Designing a nanobody against the C-terminal domain of quinolinate phosphoribosyl transferase

This site on the C-terminal domain of an Enterobacterales quinolinate phosphoribosyl transferase poses a problem of mixed chemistry. Aromatic and aliphatic side chains lie among acids, amides and a lysine, along a helix and its neighbouring loops. A binder has to cover nonpolar surface while compensating any polar groups that it strips of water.

The target sequence is: MGLSDAFLIKENHIIAAGSIKNAVEQAFWLHDDVPVEVEVESLDELQQALEAGADIVMLDNFSVDMMRQAVALTQQRAQLEVSGNVTHETLREYAETGVDYISVGALTKHVTALDLSMRFN

The starting nanobody, a VHH of 116 residues, is: QLQLVESGGGLVQAGGSLRLSCTASGSVDTSGWFRQGPGKEREFVAVIIIEDGSTYYVDSVKGRFTISRDNAKNTLYLQMNSLKSEDTAVYYCAARTSPRTRKKYWGKGTRVTVSS

Backbone model:
């Protein structure tokens, strides 16, 4: 199932809740049976989202090197999504980092479905 | 299997107060209250997270309702003040046993009727 069904936690939600941990806990309580996704802008925020138990983490403004670090840090505790200005070249680079989803414009694509070299889910 | 038993519901005039209780049969992590008014879907009211004691409320009850917990009695409370007719609902206690599980256990509910 794609990411369109997830409840997305953005910066404004995090500020209102006071922390990523609190925002994720609120989302779990409010949105039964819907995956919870958190948008993060750093490896430190990623660690917080993982500790809170987010299902999906959107990596905003990550370089390819940071995406690789994110994959290693995550250890499959959550699915990783990246978005950005995607070309054929950057799509392959992003997919090779081991992230699970890549968002292209308004569409999100599961990396395995793009017939790129991926790790098993 | 976790069991949750609510009490404290009843008929009350607008502007009045009630305190709801929910006793759990075993360990809980996150617990809270939902309600279902006539012809409406069940909605979130309040939650308390046992790990750090954080509380969250739906906007319509902020400043009027207070969620709290007595760990020694394994009992969750909802103090409801300044009640309005819109607060009329069956109030359900819900709890999870772990911060990472989504399964909520539910009580059978306790009815609150606010008359004008």
């Amino acid at each position: 199932m794609g990411l369109s069904d997830a409840f997305l936690i953005k910066e404004n939600h995090i500020i209102a809740a006071g922390s990523i941990k609190n925002a994720v806990e609120q989302a779990f309580w409010l949105h039964d049976d819907v995956p919870v996704e958190v948008e993060v802008e750093s490896l430190d925020e990623l660690q917080q989202a993982l500790e809170a138990g987010a299902d999906i983490v959107m990596l905003d403004n990550f370089s390819v090197d940071m995406m690789r670090q994110a994959v290693a840090l995550t250890q499959q505790r959550a699915q990783l999504e990246v978005s950005g200005n995607v070309t054929h070249e950057t799509l392959r680079e992003y997919a090779e980092t081991g992230v699970d989803y890549i968002s292209v414009g308004a569409l999100t694509k599961h990396v395995t479905a793009l017939d790129l070299s991926m790790r098993f889910n | 299997q976790l069991q949750l038993v609510e009490s404290g519901g009843g008929l009350v005039q607008a502007g009045g107060s009630l305190r709801l209780s929910c006793t759990a049969s075993g360990s809980v992590d996150t617990s809270g209250w939902f309600r279902q008014g006539p012809g409406k879907e069940r909605e979130f009211v309040a939650v308390i997270i046992i790990e750090d004691g954080s509380t969250y409320y739906v906007d319509s009850v902020k400043g009027r309702f207070t969620i709290s917990r007595d760990n020694a009695k394994n009992t969750l409370y909802l103090q409801m003040n300044s009640l309005k007719s819109e607060d009329t609902a069956v109030y359900y206690c819900a709890a999870r046993t772990s911060p990472r599980t989504r399964k909520k256990y539910w009580g059978k509910g306790t009815r609150v009727t606010v008359s004008s």

Residues are numbered sequentially along each chain, without an antibody numbering scheme. All structures and binding outcomes here are computed predictions, not measurements. Each variant is made from, and compared with, the best design so far, called the parent.

1. Arg100→Tyr exchanges a positive charge in the binder's CDR3 for an aromatic ring. The starting design has no reliable placement on the target, so the arginine has no assignable partners. Taken alone, this variant may well bind as tightly as the parent, which is retained. Its placement is also uncertain, leaving no contacts to interpret.

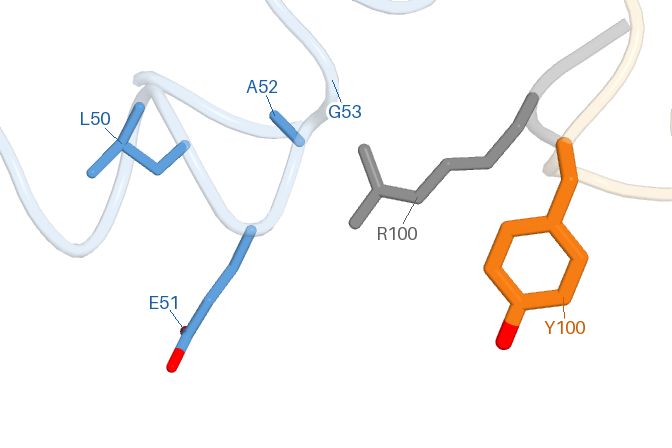
Binder Arg100→Tyr, with the old side chain in gray, the new one in orange, and target Leu50, Glu51, Ala52 and Gly53 in blue. Each close-up shows one of several predicted models, with close polar atoms joined by dashes; a bond that most other predictions lack is treated as absent in the text.

2. Thr30→Ser removes a methyl group in CDR1 while keeping the hydroxyl; the threonine's contacts are likewise undefined. For this variant, the interface is predicted to bind better, and it becomes the parent. The nanobody now takes up a definite position, with Ser30 lying against target Trp29 and hydrogen bonding to it. Losing the methyl may let the hydroxyl approach the indole without crowding it.

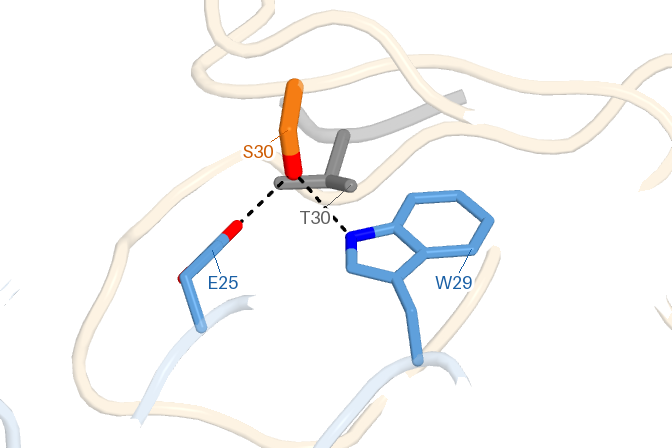
Binder Thr30→Ser, shown with target Glu25 and Trp29.

3. Ala94→Tyr puts a large ring at the base of CDR3, where the alanine methyl rests against target Trp29. Modelling suggests that the binder loses a great deal of affinity, and the mutation is dropped. The variant has no dependable binding mode. Most likely the tyrosine needs space that the target's indole occupies in the parent complex.

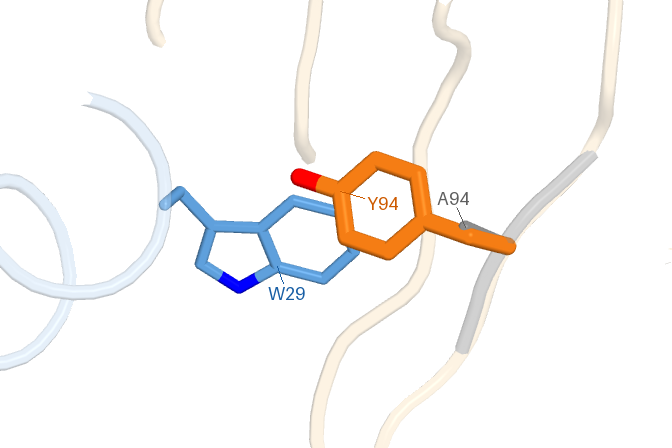
Binder Ala94→Tyr, laid onto the parent's pose beside target Trp29.

4. Arg100→Tyr is now made in the Ser30 background, where the arginine grazes target Leu50, Gly53 and Arg77. The variant is expected to bind about as tightly as the parent and is not kept. The tyrosine leans on target Glu51, apparently trading one modest peripheral contact for another.

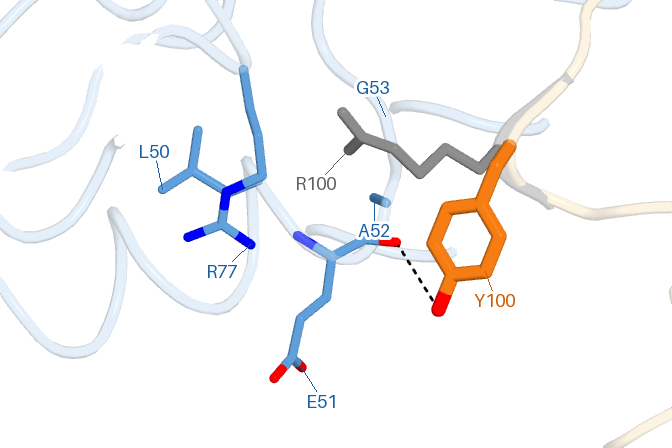
Binder Arg100→Tyr, shown with target Leu50, Glu51, Ala52, Gly53 and Arg77.

5. Ser54→Ala removes a hydroxyl from a CDR2 residue in light contact with target Asn22. The modelled interface binds no differently, so serine stays. Alanine brushes the same asparagine, which suggests that the hydroxyl contributes little in this parent.

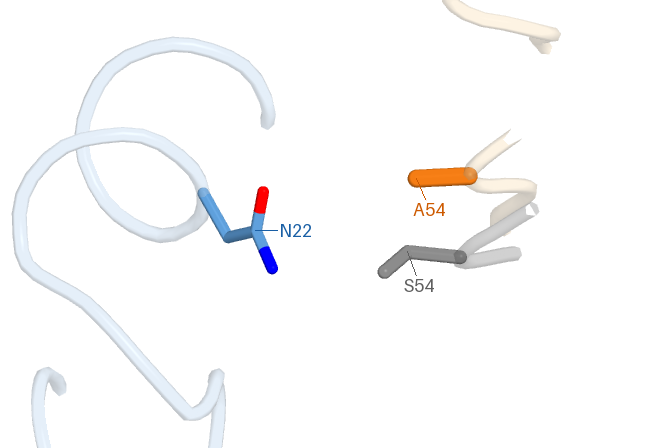
Binder Ser54→Ala, shown with target Asn22.

6. Asp52→Glu lengthens an acidic CDR2 side chain that only just reaches target Asn22. Modelling suggests that the binder retains its affinity, and the parent is unchanged. The glutamate does form a salt bridge with target Lys21. That pairing may repay little more than the cost of desolvating the charges and ordering their flexible side chains.

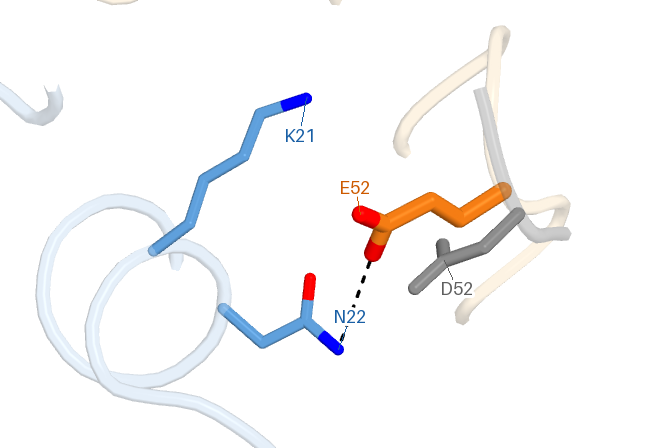
Binder Asp52→Glu, shown with target Lys21 and Asn22.

7. Asp29→Phe replaces a CDR1 carboxylate that sits close to another, that of target Glu25. On its own, this mutation is predicted to tighten binding, and it is carried forward. Phe29 lies against the glutamate, binder Ser30 now contacts it too, and binder Arg102 gains a hydrogen bond to the backbone of target Asp32. The likely benefit is relief of charge repulsion together with new packing, although their shares cannot be separated.

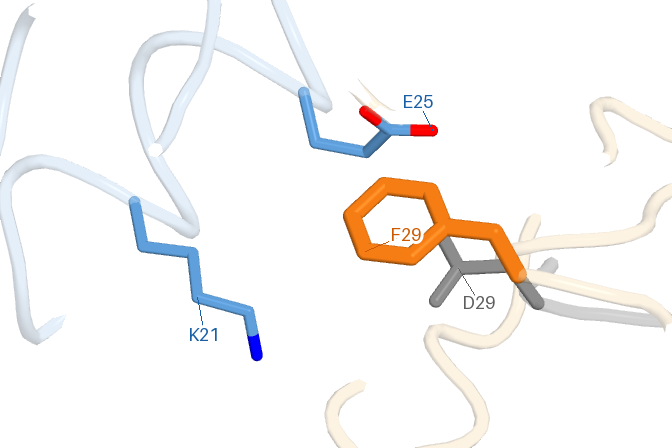
Binder Asp29→Phe, shown with target Lys21 and Glu25.

8. Gly32→Arg, Ala95→Val and Pro99→Tyr are made together. Binder Gly32, at the end of CDR1, and Ala95, at the start of CDR3, both skim target Trp29, while Pro99 lightly meets target Glu51, Ala52 and Gly53. The computed interface binds far worse, and all three are discarded. No reliable placement survives. Added bulk around the tryptophan is a plausible cause, but so is a change in loop shape on losing the proline, and no single mutation can be blamed.

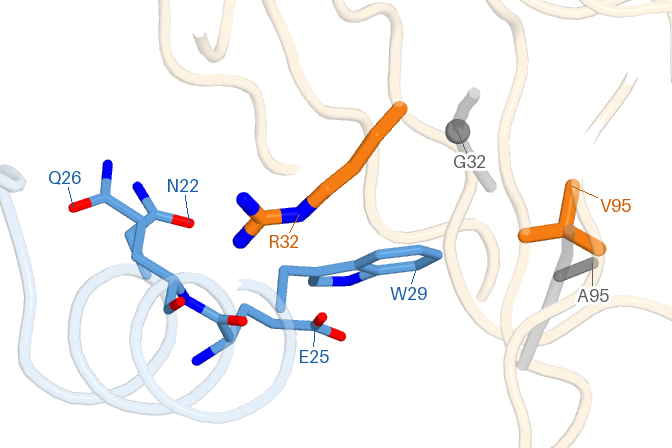
Binder Gly32→Arg and Ala95→Val, shown with target Asn22, Glu25, Gln26 and Trp29.

9. Asp52→Asn converts a carboxylate at the fringe of target Lys21 and Asn22 into an amide of similar size. Modelling suggests that the binder gains affinity, and this becomes the parent. Asn52 hydrogen bonds to target Asn22, although binder Arg102 loses its hydrogen bonds to the backbone of target His31 and Asp32. Asparagine can donate a hydrogen bond, unlike ionized aspartate or the glutamate tried earlier, which may explain why it suits this position.

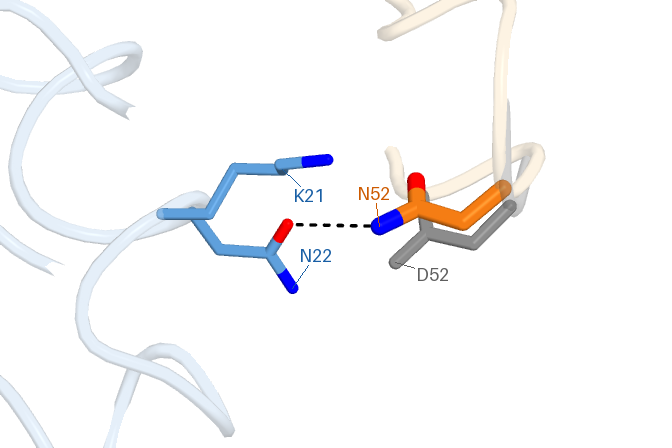
Binder Asp52→Asn, shown with target Lys21 and Asn22.

10. Arg100→Tyr is made in the parent carrying Phe29, Ser30 and Asn52, where the arginine has no persistent contact with the target. Taken alone, the mutation leaves predicted binding about where it was, and it is not adopted. The tyrosine finds no steady partner either, consistent with this part of the loop remaining in solvent.

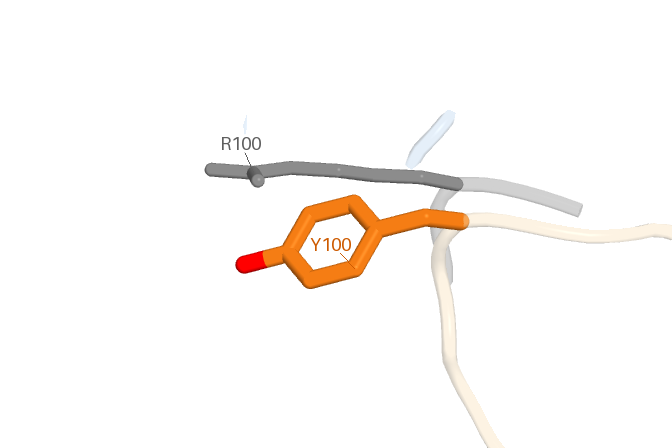
Binder Arg100→Tyr, with no target residue near enough to be drawn.

11. Phe29→Asp, Glu51→Asp and Ser54→Ala alter CDR1 and CDR2 at once. In the parent, binder Phe29 rests on target Glu25, binder Glu51 forms a salt bridge with target Lys21, and binder Ser54 now hydrogen bonds to target Asn22. The interface is predicted to bind worse, so the parent stands. Asp29 pairs with target Lys21 but again lies near the negative charge of target Glu25. The shorter Asp51 and Ala54 only graze their former partners, while binder Arg102 regains a hydrogen bond to the backbone of target His31. Variant 7 makes the reversal at position 29 a reasonable suspect, but the other mutations may contribute.

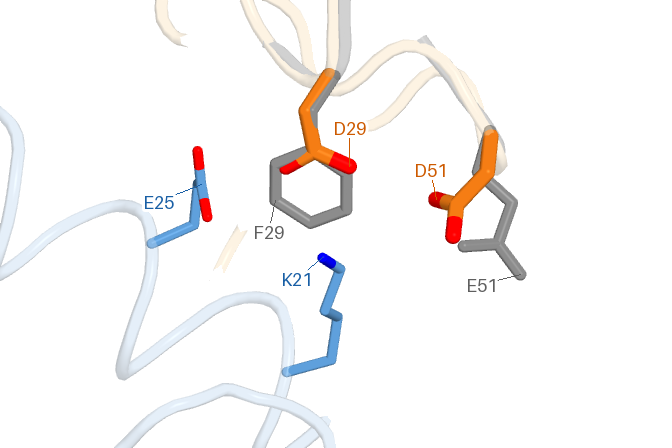
Binder Phe29→Asp and Glu51→Asp, shown with target Lys21 and Glu25.

12. Thr97→Ile, Arg100→Tyr and Thr101→Ile make CDR3 more hydrophobic at positions where none of the old residues holds a lasting target contact. This variant is expected to bind more tightly than the parent, and all three mutations are carried forward. Tyr100 now sits against target Glu51 and Gly53 and hydrogen bonds to that glutamate's backbone, while neither isoleucine steadily touches the target. Since the tyrosine alone makes no difference in the same parent, the isoleucines may shape the loop so that it reaches the surface. The gain can be assigned only to the combination.

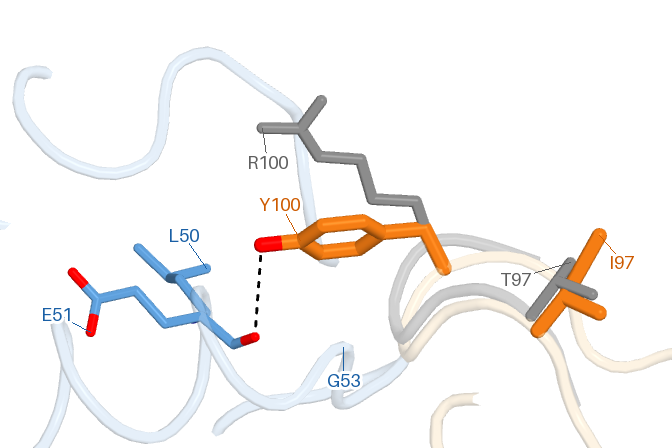
Binder Arg100→Tyr and Thr97→Ile, shown with target Leu50, Glu51 and Gly53.

13. Ser31→Met introduces a longer, flexible side chain at a CDR1 position in glancing contact with target Trp29. The modelled interface binds no differently, and serine is retained. Methionine makes the same slight contact, so its extra length probably extends away from the indole.

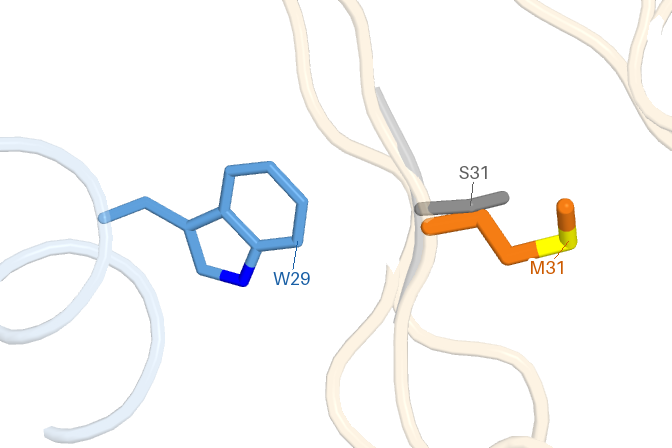
Binder Ser31→Met, shown with target Trp29.

14. Gly53→Ser adds a small side chain in the binder's CDR2, where the glycine has no regular target partner. Modelling suggests that affinity is retained, and the parent stays as it is. Serine does not engage the target either; the loop seems to accommodate it without benefit.

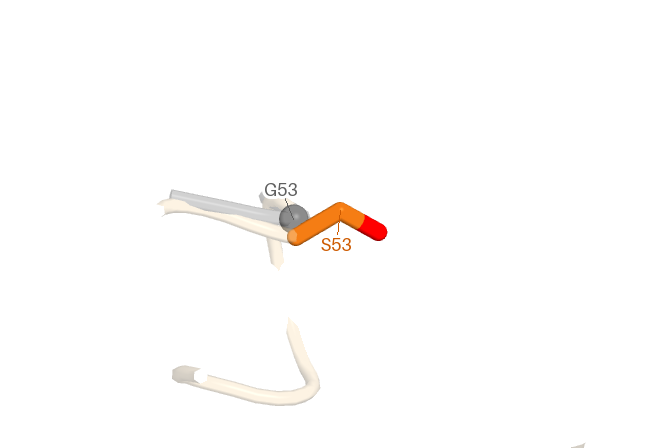
Binder Gly53→Ser, with no target residue near enough to be drawn.

15. Gly32→Trp replaces the smallest residue with the largest, at a binder position that just meets target Trp29. Taken alone, this variant is predicted to bind far less tightly than the parent and is rejected. It can no longer be placed with confidence. Glycine probably leaves room for the target's indole, an interpretation that also fits variant 8, which has arginine here.

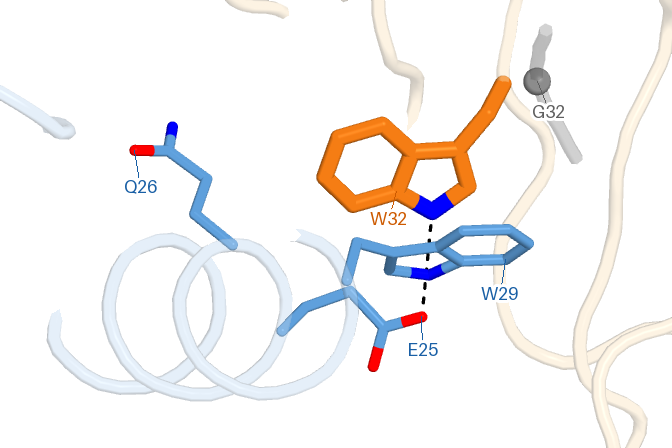
Binder Gly32→Trp, shown with target Glu25, Gln26 and Trp29.

16. Ser31→Phe, Ser54→Thr and Arg96→Gly change all three CDRs. Binder Ser31 brushes target Trp29, and Ser54 hydrogen bonds to target Asn22. Binder Arg96 forms a salt bridge with target Glu25 while lying against target Phe28 and Trp29. The computed interface binds far worse, and none of the mutations is kept. There is no trustworthy complex to inspect. Losing the arginine's charge and packing is the most obvious explanation, but a rigid ring at 31 or a branched side chain at 54 could also interfere.

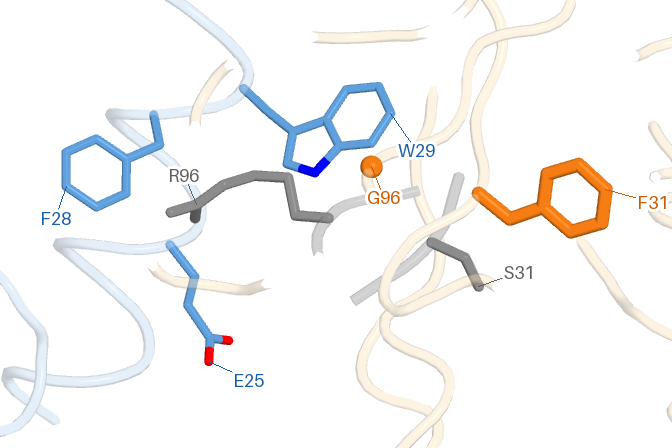
Binder Arg96→Gly and Ser31→Phe, shown with target Glu25, Phe28 and Trp29.

17. Glu51→Ser shortens and neutralizes the binder residue that forms a salt bridge with target Lys21. Modelling suggests that the binder keeps its affinity, and glutamate remains in the parent. Serine hydrogen bonds to the same lysine, so a neutral polar partner appears to serve about as well as a charged one.

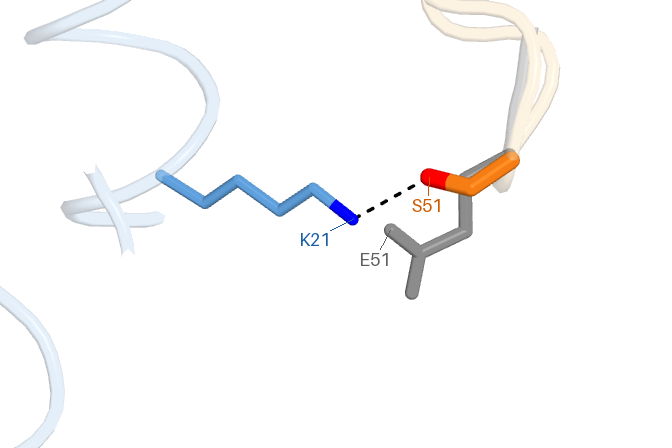
Binder Glu51→Ser, shown with target Lys21.

18. Ser54→Ala is made by itself in a parent whose serine hydrogen bonds to target Asn22. The variant is expected to bind about as tightly as the parent, which is retained. Alanine gives up the hydrogen bond and keeps only a light contact. That bond may be worth little more than those the same groups can make with water.

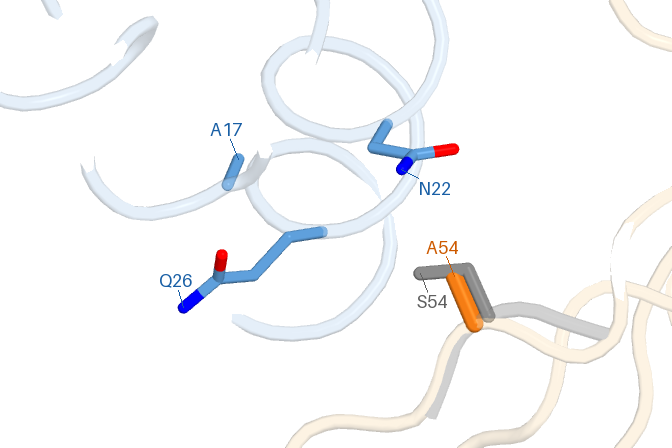
Binder Ser54→Ala, shown with target Ala17, Asn22 and Gln26.

The best design overall is variant 12, which carries Asp29→Phe, Thr30→Ser, Asp52→Asn, Thr97→Ile, Arg100→Tyr and Thr101→Ile. It is predicted to bind far better than the starting nanobody, although confidence in its modelled interface is only moderate.

Its sequence is: QLQLVESGGGLVQAGGSLRLSCTASGSVFSSGWFRQGPGKEREFVAVIIIENGSTYYVDSVKGRFTISRDNAKNTLYLQMNSLKSEDTAVYYCAARISPYIRKKYWGKGTRVTVSS

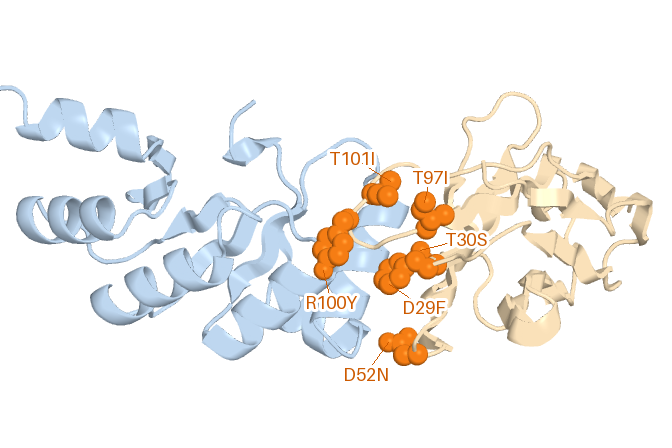
The whole final complex, with the target in pale blue, the binder in pale orange and the side chains that differ from the start as orange spheres.

What the predictions favor above all is a close but uncrowded fit around target Trp29. Binder framework residues Phe34, Phe44 and Val47 surround it, together with Ser30, Ala94, Arg96 and Lys104. Small residues suit several of these positions: serine at 30 to hydrogen bond with the indole, alanine at 94, and glycine nearby at 32.

Along the polar part of the target helix, the predictions favor phenylalanine over aspartate at binder position 29, facing target Glu25, and a neutral amide at 52, facing target Asn22. Binder Arg96, which pairs with target Glu25, is prudent to keep, though it is never mutated alone. Binder position 51 accepts glutamate or serine opposite target Lys21, and positions 31, 53 and 54 tolerate the single substitutions tried.

In CDR3, the predictions favor Tyr100 in company with Ile97 and Ile101, with the ring against target Glu51 and Gly53. Binder Arg102 and Lys104 pair with target Asp55 and Asp32 respectively, and outside this loop binder Tyr56 covers target Gln26 and Leu30, though no variant tests these residues. The things to avoid are bulk at binder positions 32 and 94, a negative charge beside target Glu25, and the assumption that an added salt bridge must improve predicted binding.